# Substitutions in a minibinder against an NADPH-dependent FMN reductase

The target was an NADPH-dependent FMN reductase from Fibrella, or possibly one domain of it. Its largely helical site combined methionines and aromatic side chains with several arginines. An 82-residue minibinder faced it with its second and third helices.

Target sequence: MISILLLGGRQASGPGLAAENSYIAQLTRRFRADGLQPTVHTFYPIDLKEAGNWLKLQPLALYDLVVLQPDFGSLSSGILRQQLSILLGHVHMVRHRTVLITPLPQRTRKRLRTKRRAICLGVARRWVIPCLDTSAVLQAGDEFFQVGTDENLSAVAHELLASELHDAYYNLLMADGQPSADDLPSEAPAWRRYFYSYMTTRR

Starting binder: MRELIEKARRAVEALRRGDYRDFEEFFEVVEEVLDAMEELFRALLATDASDEDIEAFGDILEELIRVFLRHYHRLEREEARR

The two are predicted to dock like this:
Amino acid sequence: MISILLLGGRQASGPGLAAENSYIAQLTRRFRADGLQPTVHTFYPIDLKEAGNWLKLQPLALYDLVVLQPDFGSLSSGILRQQLSILLGHVHMVRHRTVLITPLPQRTRKRLRTKRRAICLGVARRWVIPCLDTSAVLQAGDEFFQVGTDENLSAVAHELLASELHDAYYNLLMADGQPSADDLPSEAPAWRRYFYSYMTTRR
Amino acid sequence: MRELIEKARRAVEALRRGDYRDFEEFFEVVEEVLDAMEELFRALLATDASDEDIEAFGDILEELIRVFLRHYHRLEREEARR
């Protein structure tokens, strides 16, 4: 059993694709191939404010993986940074397995995407939340877009995202299971473990 | 909650201002700072913490990371020269 929460913008649903080719459907097939029984719950907020308000009310600890791909709309960089920080701050308090996906590629507005990517990476770093950096995964190329569109991603692009999310899940499991030299069975502080784990990766 | 936030801020500021001869001395003070941070974190979990309080924790955490890395890298350089 593996329970997945997807909080996503429009592109997360795989518009223009058969449902089985969206990255979340492909991710579930990868988990089934591992011998797990995945379930997926999705939420598509109107904006980051709704996303944050909704997430605060969710029993995030019941999910094995939380995937965040919010739609940033027309938010300015300052407001985006502020709202994303509040959202990820609440996620940090739950200390759950979460991945933030950076803005998906588009054929247009590449400068805006670059700026928003930097904001995502910075805020995720602040809150110790791993990012799937789509600029590193989805290189420039026509194979990542559906024919006749500037923004709808191809099945190939969704496959790469599913593969990266699949890897990210197991990397998070490995991090959860690693003991600290200072851990005592009944007395090790959980938050302190986050801090040292973060500092180990930043050295 | 305000009291715990200020306690954590003072702890990070004390870490920032310190002058540490070796890693053992540095980590002893870091552990004191982490005690203050853990106490604040637990208080935030035990209450319905406001967005402002969560952001305050985030600000303190960001500063703690900066201060930690600055001292850590300085100590690494000094140890390499020995």
């Amino acid at each position: 059993m593996i329970s997945i929460l997807l909080l996503g913008g429009r592109q997360a649903s795989g518009p223009g694709l058969a449902a089985e080719n969206s990255y979340i459907a492909q991710l579930t097939r990868r988990f089934r191939a591992d011998g797990l029984q995945p379930t997926v719950h999705t939420f598509y907020p109107i904006d980051l404010k709704e996303a944050g308000n909704w997430l605060k009310l969710q029993p995030l600890a019941l999910y094995d993986l939380v995937v965040l791909q919010p739609d940033f709309g027309s938010l300015s960089s300052g407001i985006l940074r502020q709202q994303l920080s509040i959202l990820l701050g609440h996620v940090h308090m739950v200390r759950h397995r979460t991945v933030l996906i950076t803005p998906l590629p588009q054929r247009t507005r590449k400068r805006l995407r670059t700026k928003r990517r930097a904001i995502c990476l910075g805020v995720a770093r602040r809150w110790v939340i791993p990012c799937l950096d789509t600029s590193a995964v989805l290189q420039a190329g026509d194979e990542f877009f559906q024919v006749g569109t500037d923004e709808n991603l191809s099945a190939v692009a969704h496959e790469l995202l599913a593969s990266e999310l699949h890897d990210a899940y197991y990397n998070l499991l490995m991090a959860d299971g690693q003991p600290s030299a200072d851990d005592l069975p009944s007395e090790a502080p959980a938050w302190r473990r986050y801090f040292y784990s973060y500092m180990t990766t930043r050295r | 909650m305000r009291e715990l936030i200020e306690k954590a801020r003072r702890a990070v500021e004390a870490l920032r201002r310190g002058d540490y001869r070796d890693f053992e001395e540095f980590f002893e003070v870091v552990e004191e700072v982490l005690d203050a941070m853990e106490e604040l974190f637990r208080a935030l979990l035990a209450t319905d913490a406001s967005d402002e309080d969560i952001e305050a924790f985030g600000d303190i955490l960001e500063e703690l990371i900066r201060v930690f890395l600055r001292h850590y890298h300085r100590l690494e350089r000094e140890e390499a020269r020995r």

All structures and binding effects came from computer modelling, not measurement. Each variant was built on, and compared with, the best design so far, called the incumbent. Substitutions always refer to the binder.

## M37->F

Binder M37, in helix 2, lay against target W191. With phenylalanine there, the design was predicted to bind far more weakly, and no reliable pose emerged. A rigid ring may not have fitted where flexible methionine did.

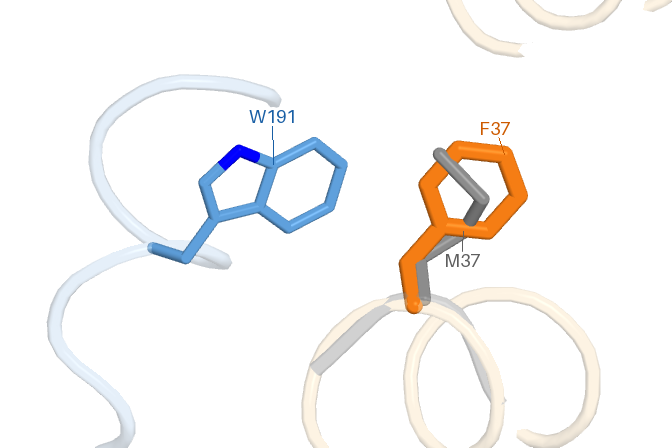
M37->F near target W191, laid onto the incumbent's pose, with the old side chain gray, the new one orange and target residues blue. In every panel, a dashed line is a polar contact in that particular model; the text follows the consensus of the predictions, so the two can differ.

## E31->D/E62->N

Binder E31 formed a salt bridge with target R192 and a hydrogen bond with Y196, while E62 grazed R126. The predicted effect was strongly negative. The pose was uncertain, but shortening one acid and neutralizing another may have weakened pairing with the arginines.

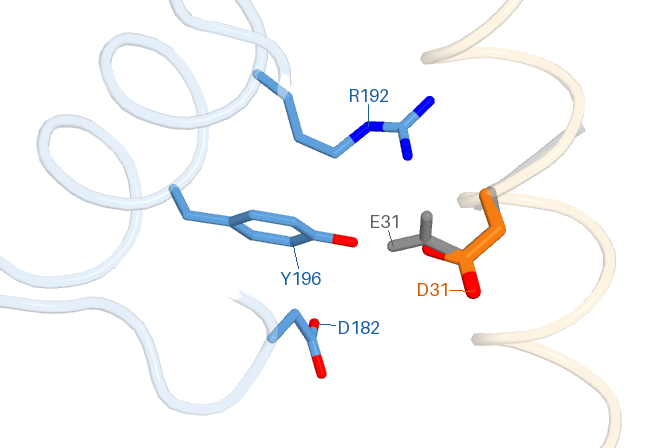
E31->D on the incumbent's pose, with target D182, R192 and Y196.

## E31->Y/L34->V

This variant replaced E31 along with L34, which nestled among target W191, R192, F195 and Y196. It was predicted to bind much worse. With no dependable pose, the lost charge and the smaller hydrophobic side chain both remained possible causes.

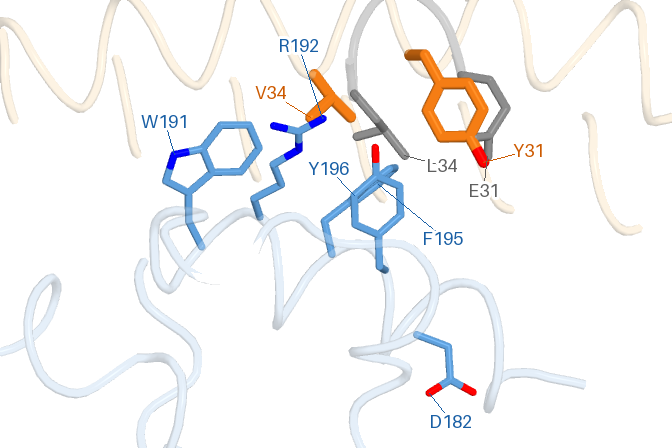
E31->Y/L34->V with target W191, R192, F195 and Y196.

## I54->V

In helix 3, I54 touched target G89, H90, M93 and W127. Valine was predicted to destabilize the complex. The model could not place this variant confidently, though losing one carbon plausibly left the patch underfilled.

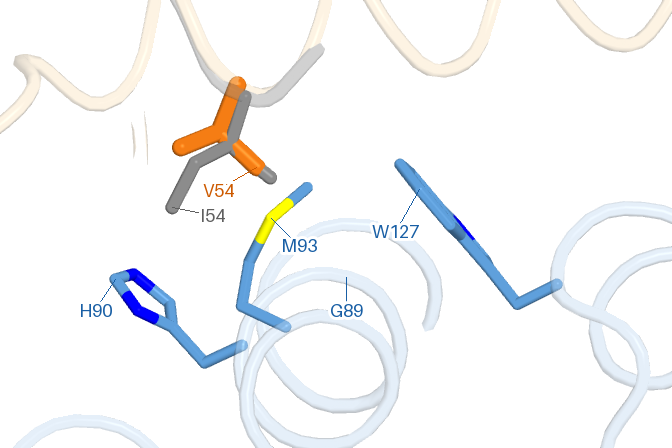
I54->V on the incumbent's pose, with target G89, H90, M93 and W127.

## D35->S/R42->V/E76->D

Binder D35 paired with target R192, R42 brushed P189, and E76 had no consistent partner. Predicted binding was weaker, and the pose was unresolved. Loss of the D35 salt bridge was a plausible cause, but no substitution was tested alone.

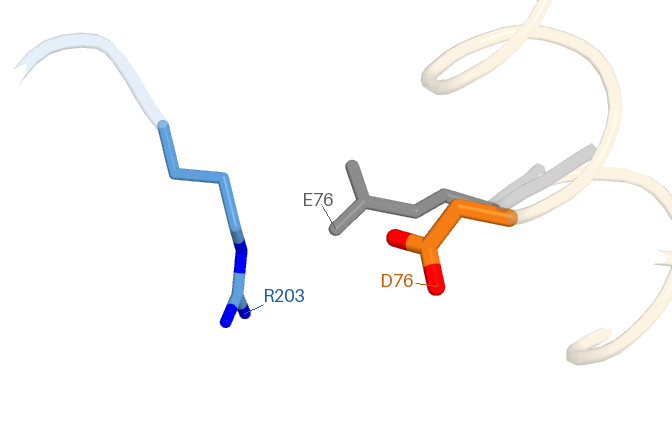
E76->D on the incumbent's pose, with target R203.

## F27->R/E38->Q

In helix 2, F27 made no lasting target contact, and E38 rested on target P189 and W191. This variant was predicted to bind more tightly and became the incumbent. Binder R27 lay against target M199 and hydrogen-bonded to the backbone of M199 and R202. Q38 kept the old packing and added a hydrogen bond to target R192. Either set of polar contacts could have helped.

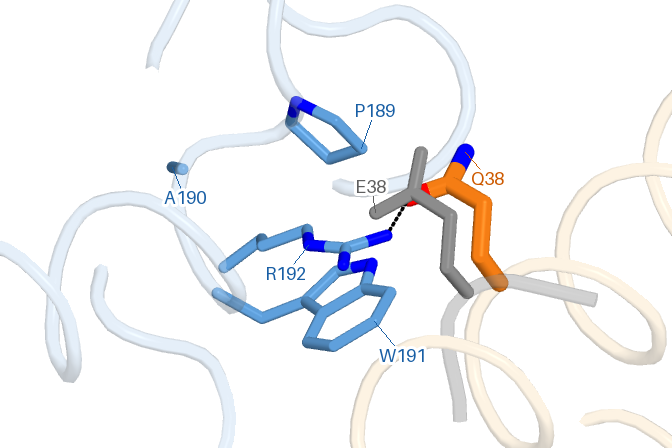
E38->Q with target P189, W191 and R192.

## L34->I

Binder L34 now touched target R192, F195 and Y196. Isoleucine was predicted to stabilize the complex and was carried forward. It contacted target W191 and F195, and binder E55 gained a hydrogen bond to the backbone of target I86, although E31 lost its hold on R192 and Y196. The different branching may have suited the aromatic surface, but these mixed changes did not clearly explain the gain.

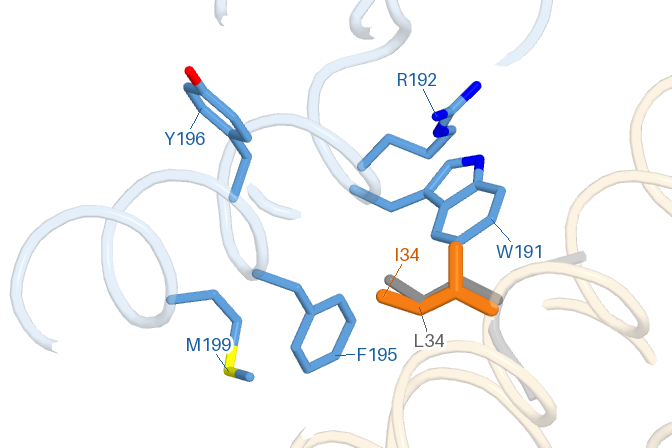
L34->I with target W191, R192, F195 and Y196.

## Q38->W/D59->E/L61->E

Binder Q38 leaned on target W191, D59 paired with R126, and L61 touched W191 and F195. The predicted effect was sharply negative, with no trustworthy pose. Burying glutamate against aromatic rings was probably costly, though the bulky tryptophan or longer acid at 59 could also have interfered.

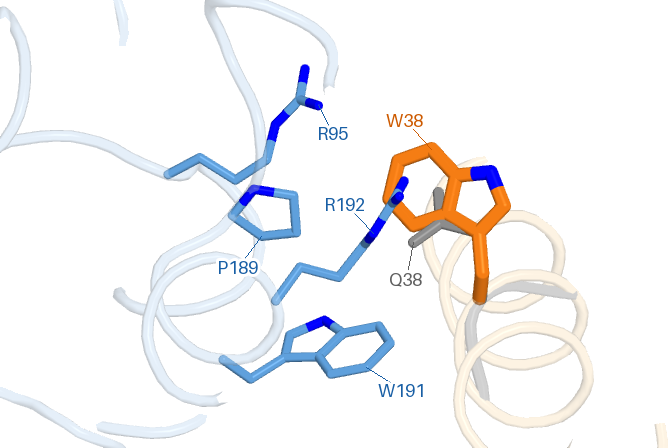
Q38->W on the incumbent's pose, with target R95, P189, W191 and R192.

## I34->F/D48->N/E55->L

Binder I34 touched target W191 and F195, while D48, in a loop, had no regular contact. E55 hydrogen-bonded to target S85 and the I86 backbone and formed a salt bridge with R126. The combination was predicted to bind better and took over as incumbent. F34 met target R192 and F195, L55 met Q82, S85 and I86, and N48 stayed clear of the target. Added hydrophobic packing may have outweighed the lost polar bonds.

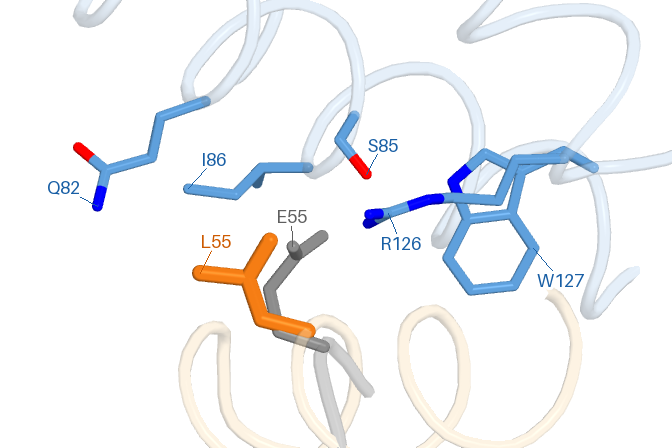
E55->L with target Q82, S85, I86, R126 and W127.

## F34->L

Binder F34 sat against target R192 and F195. Restoring leucine was predicted to destabilize the complex, so phenylalanine stayed. Yet L34 kept both partners and added target Y196, while binder E31 and Q38 regained hydrogen bonds. The contacts did not explain the loss; perhaps the ring filled the space more fully.

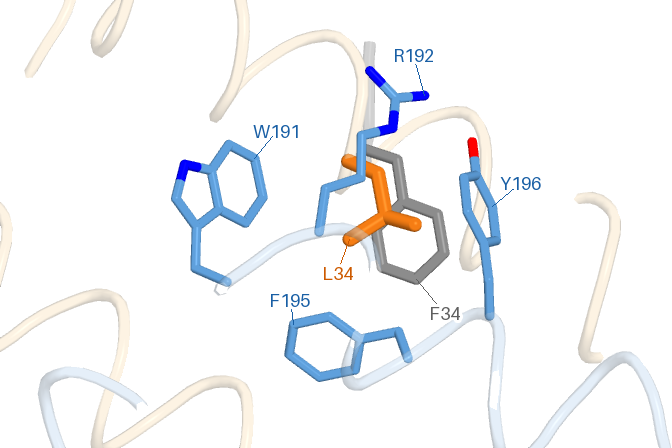
F34->L with target W191, R192, F195 and Y196.

## E79->D

Late in helix 3, E79 formed a salt bridge with target R202. Predicted binding was essentially unchanged, and the incumbent remained. Aspartate kept the bridge, suggesting that either acid could reach this flexible arginine.

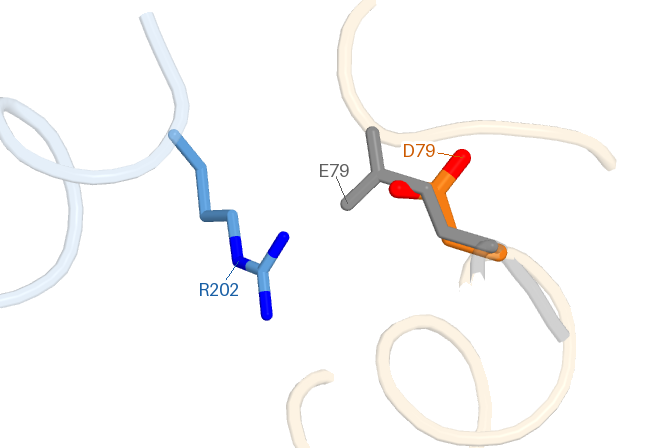
E79->D with target R202.

## F34->L/G58->A

Here F34, against target R192 and F195, was replaced together with G58, which skimmed R126 and W127. The variant was predicted to bind far worse. A58 pressed on target W127, while binder D59 lost its salt bridge to R126 and L55 left S85. Since F34->L alone had cost less, the added methyl group probably crowded a close approach.

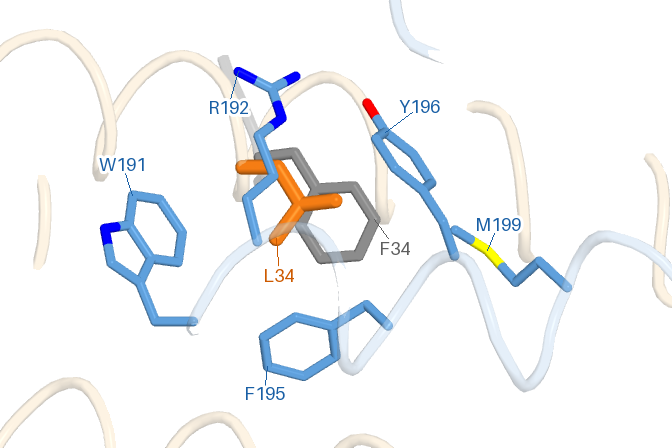
F34->L with target W191, R192, F195, Y196 and M199.

## E62->L

In the incumbent, E62 both lay against target R126 and formed a salt bridge with it. The predicted effect of leucine was negative. It preserved the packing but not the bridge, so the charge apparently mattered.

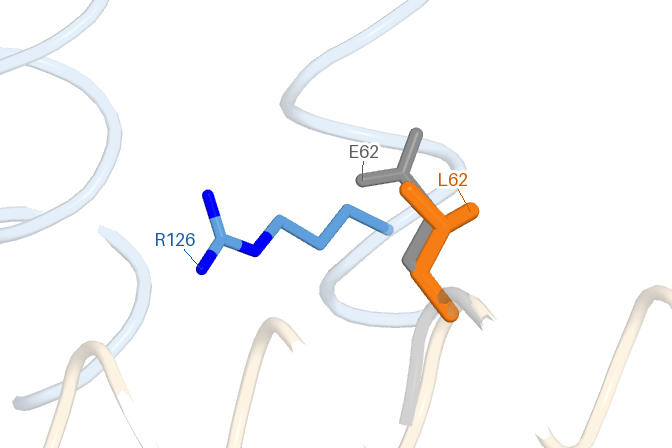
E62->L with target R126.

## F41->H/I65->T

Binder F41 contacted target M93, P189 and W191, and I65 contacted Y194 and F195. The pair was predicted to bind more tightly and became the incumbent. H41 still touched M93 and P189 but added hydrogen bonds to W191 and the M93 backbone. T65 retained F195, and binder E31 and F34 picked up target Y196. Histidine may have offered a useful mix of ring packing and polarity, though its contribution was not isolated.

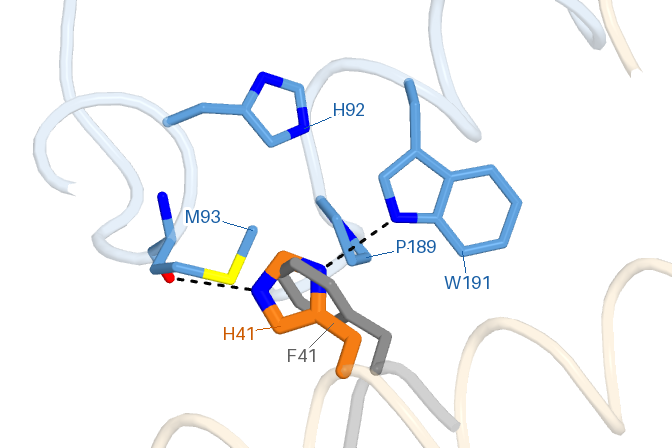
F41->H with target H92, M93, P189 and W191.

## F57->M/T65->V

Binder F57 lay among target M93, W127 and W191, with T65 on F195. These substitutions were predicted to destabilize the complex. Both new residues kept the same partners, although binder L55 slipped off target S85. Methionine may have matched the tryptophans less well than a ring, but valine could have shared the cost.

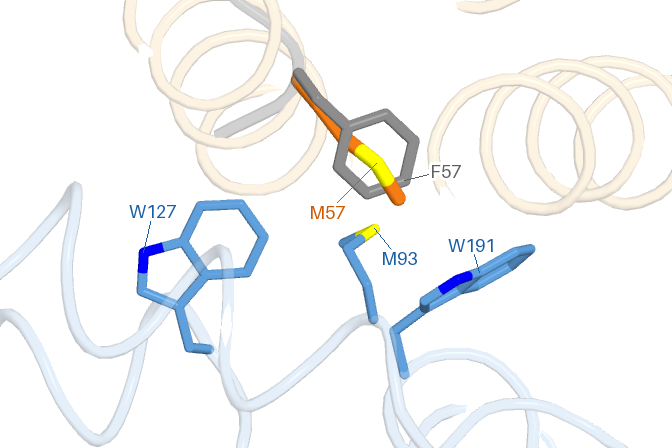
F57->M with target M93, W127 and W191.

## L55->A/Y72->K

Binder L55 covered target S85 and I86. Y72 rested on target Y198 and R202 and hydrogen-bonded to T201 and the Y198 backbone. Much weaker binding was predicted. A55 lost steady contact, K72 kept only packing on Y198, and binder E76 lost a salt bridge to R202. Alanine was probably too short, and lysine may have been repelled by R202.

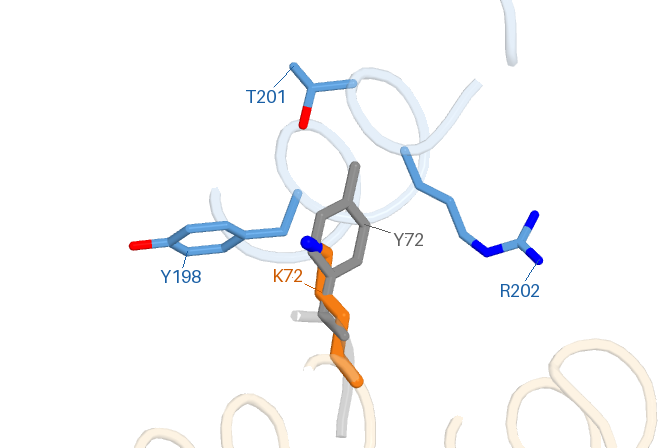
Y72->K with target Y198, T201 and R202.

## What the target wants from a binder

The best design overall was the F41->H/I65->T variant: MRELIEKARRAVEALRRGDYRDFEEFREVVEEVFDAMQELHRALLATNASDEDILAFGDILEELTRVFLRHYHRLEREEARR

Relative to the start, it carried F27->R/L34->F/E38->Q/F41->H/D48->N/E55->L/I65->T. It was predicted to bind far more tightly, with a confidently modelled interface.

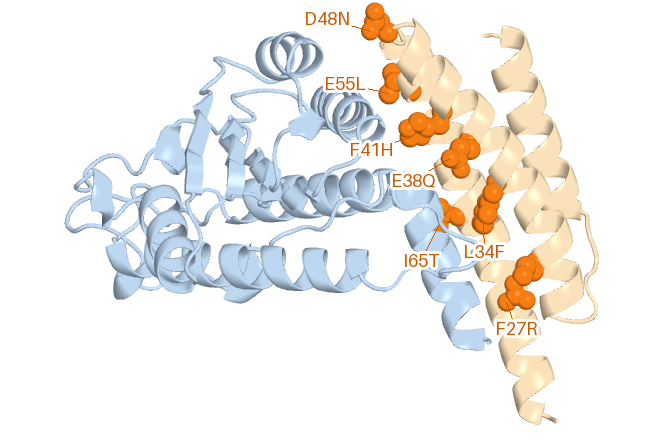
The final complex, with the target pale blue, the binder pale orange and side chains differing from the start as orange spheres.

The predictions favored a closely fitted hydrophobic core against target M93, W127, W191 and F195, supplied by binder F34, M37, I54, F57 and L61. Phenylalanine beat leucine at 34, isoleucine beat valine at 54, and glycine appeared to suit the tight space at 58. Binder L55 extended the packing to target I86.

Around that core, they favored acids facing arginines: binder E31 and D35 at target R192, D59 and E62 at R126, and E76 and either acid at 79 at R202. Binder R27, Q38, H41 and Y72 combined packing with hydrogen bonds, although each was changed only alongside other residues.

The clearest things to avoid in these models were phenylalanine at 37, a shorter side chain at 54 and a hydrophobic replacement for the acid at 62. Combined substitutions also cautioned against charge at 61, added bulk at 58, and trimming 55 while placing lysine at 72.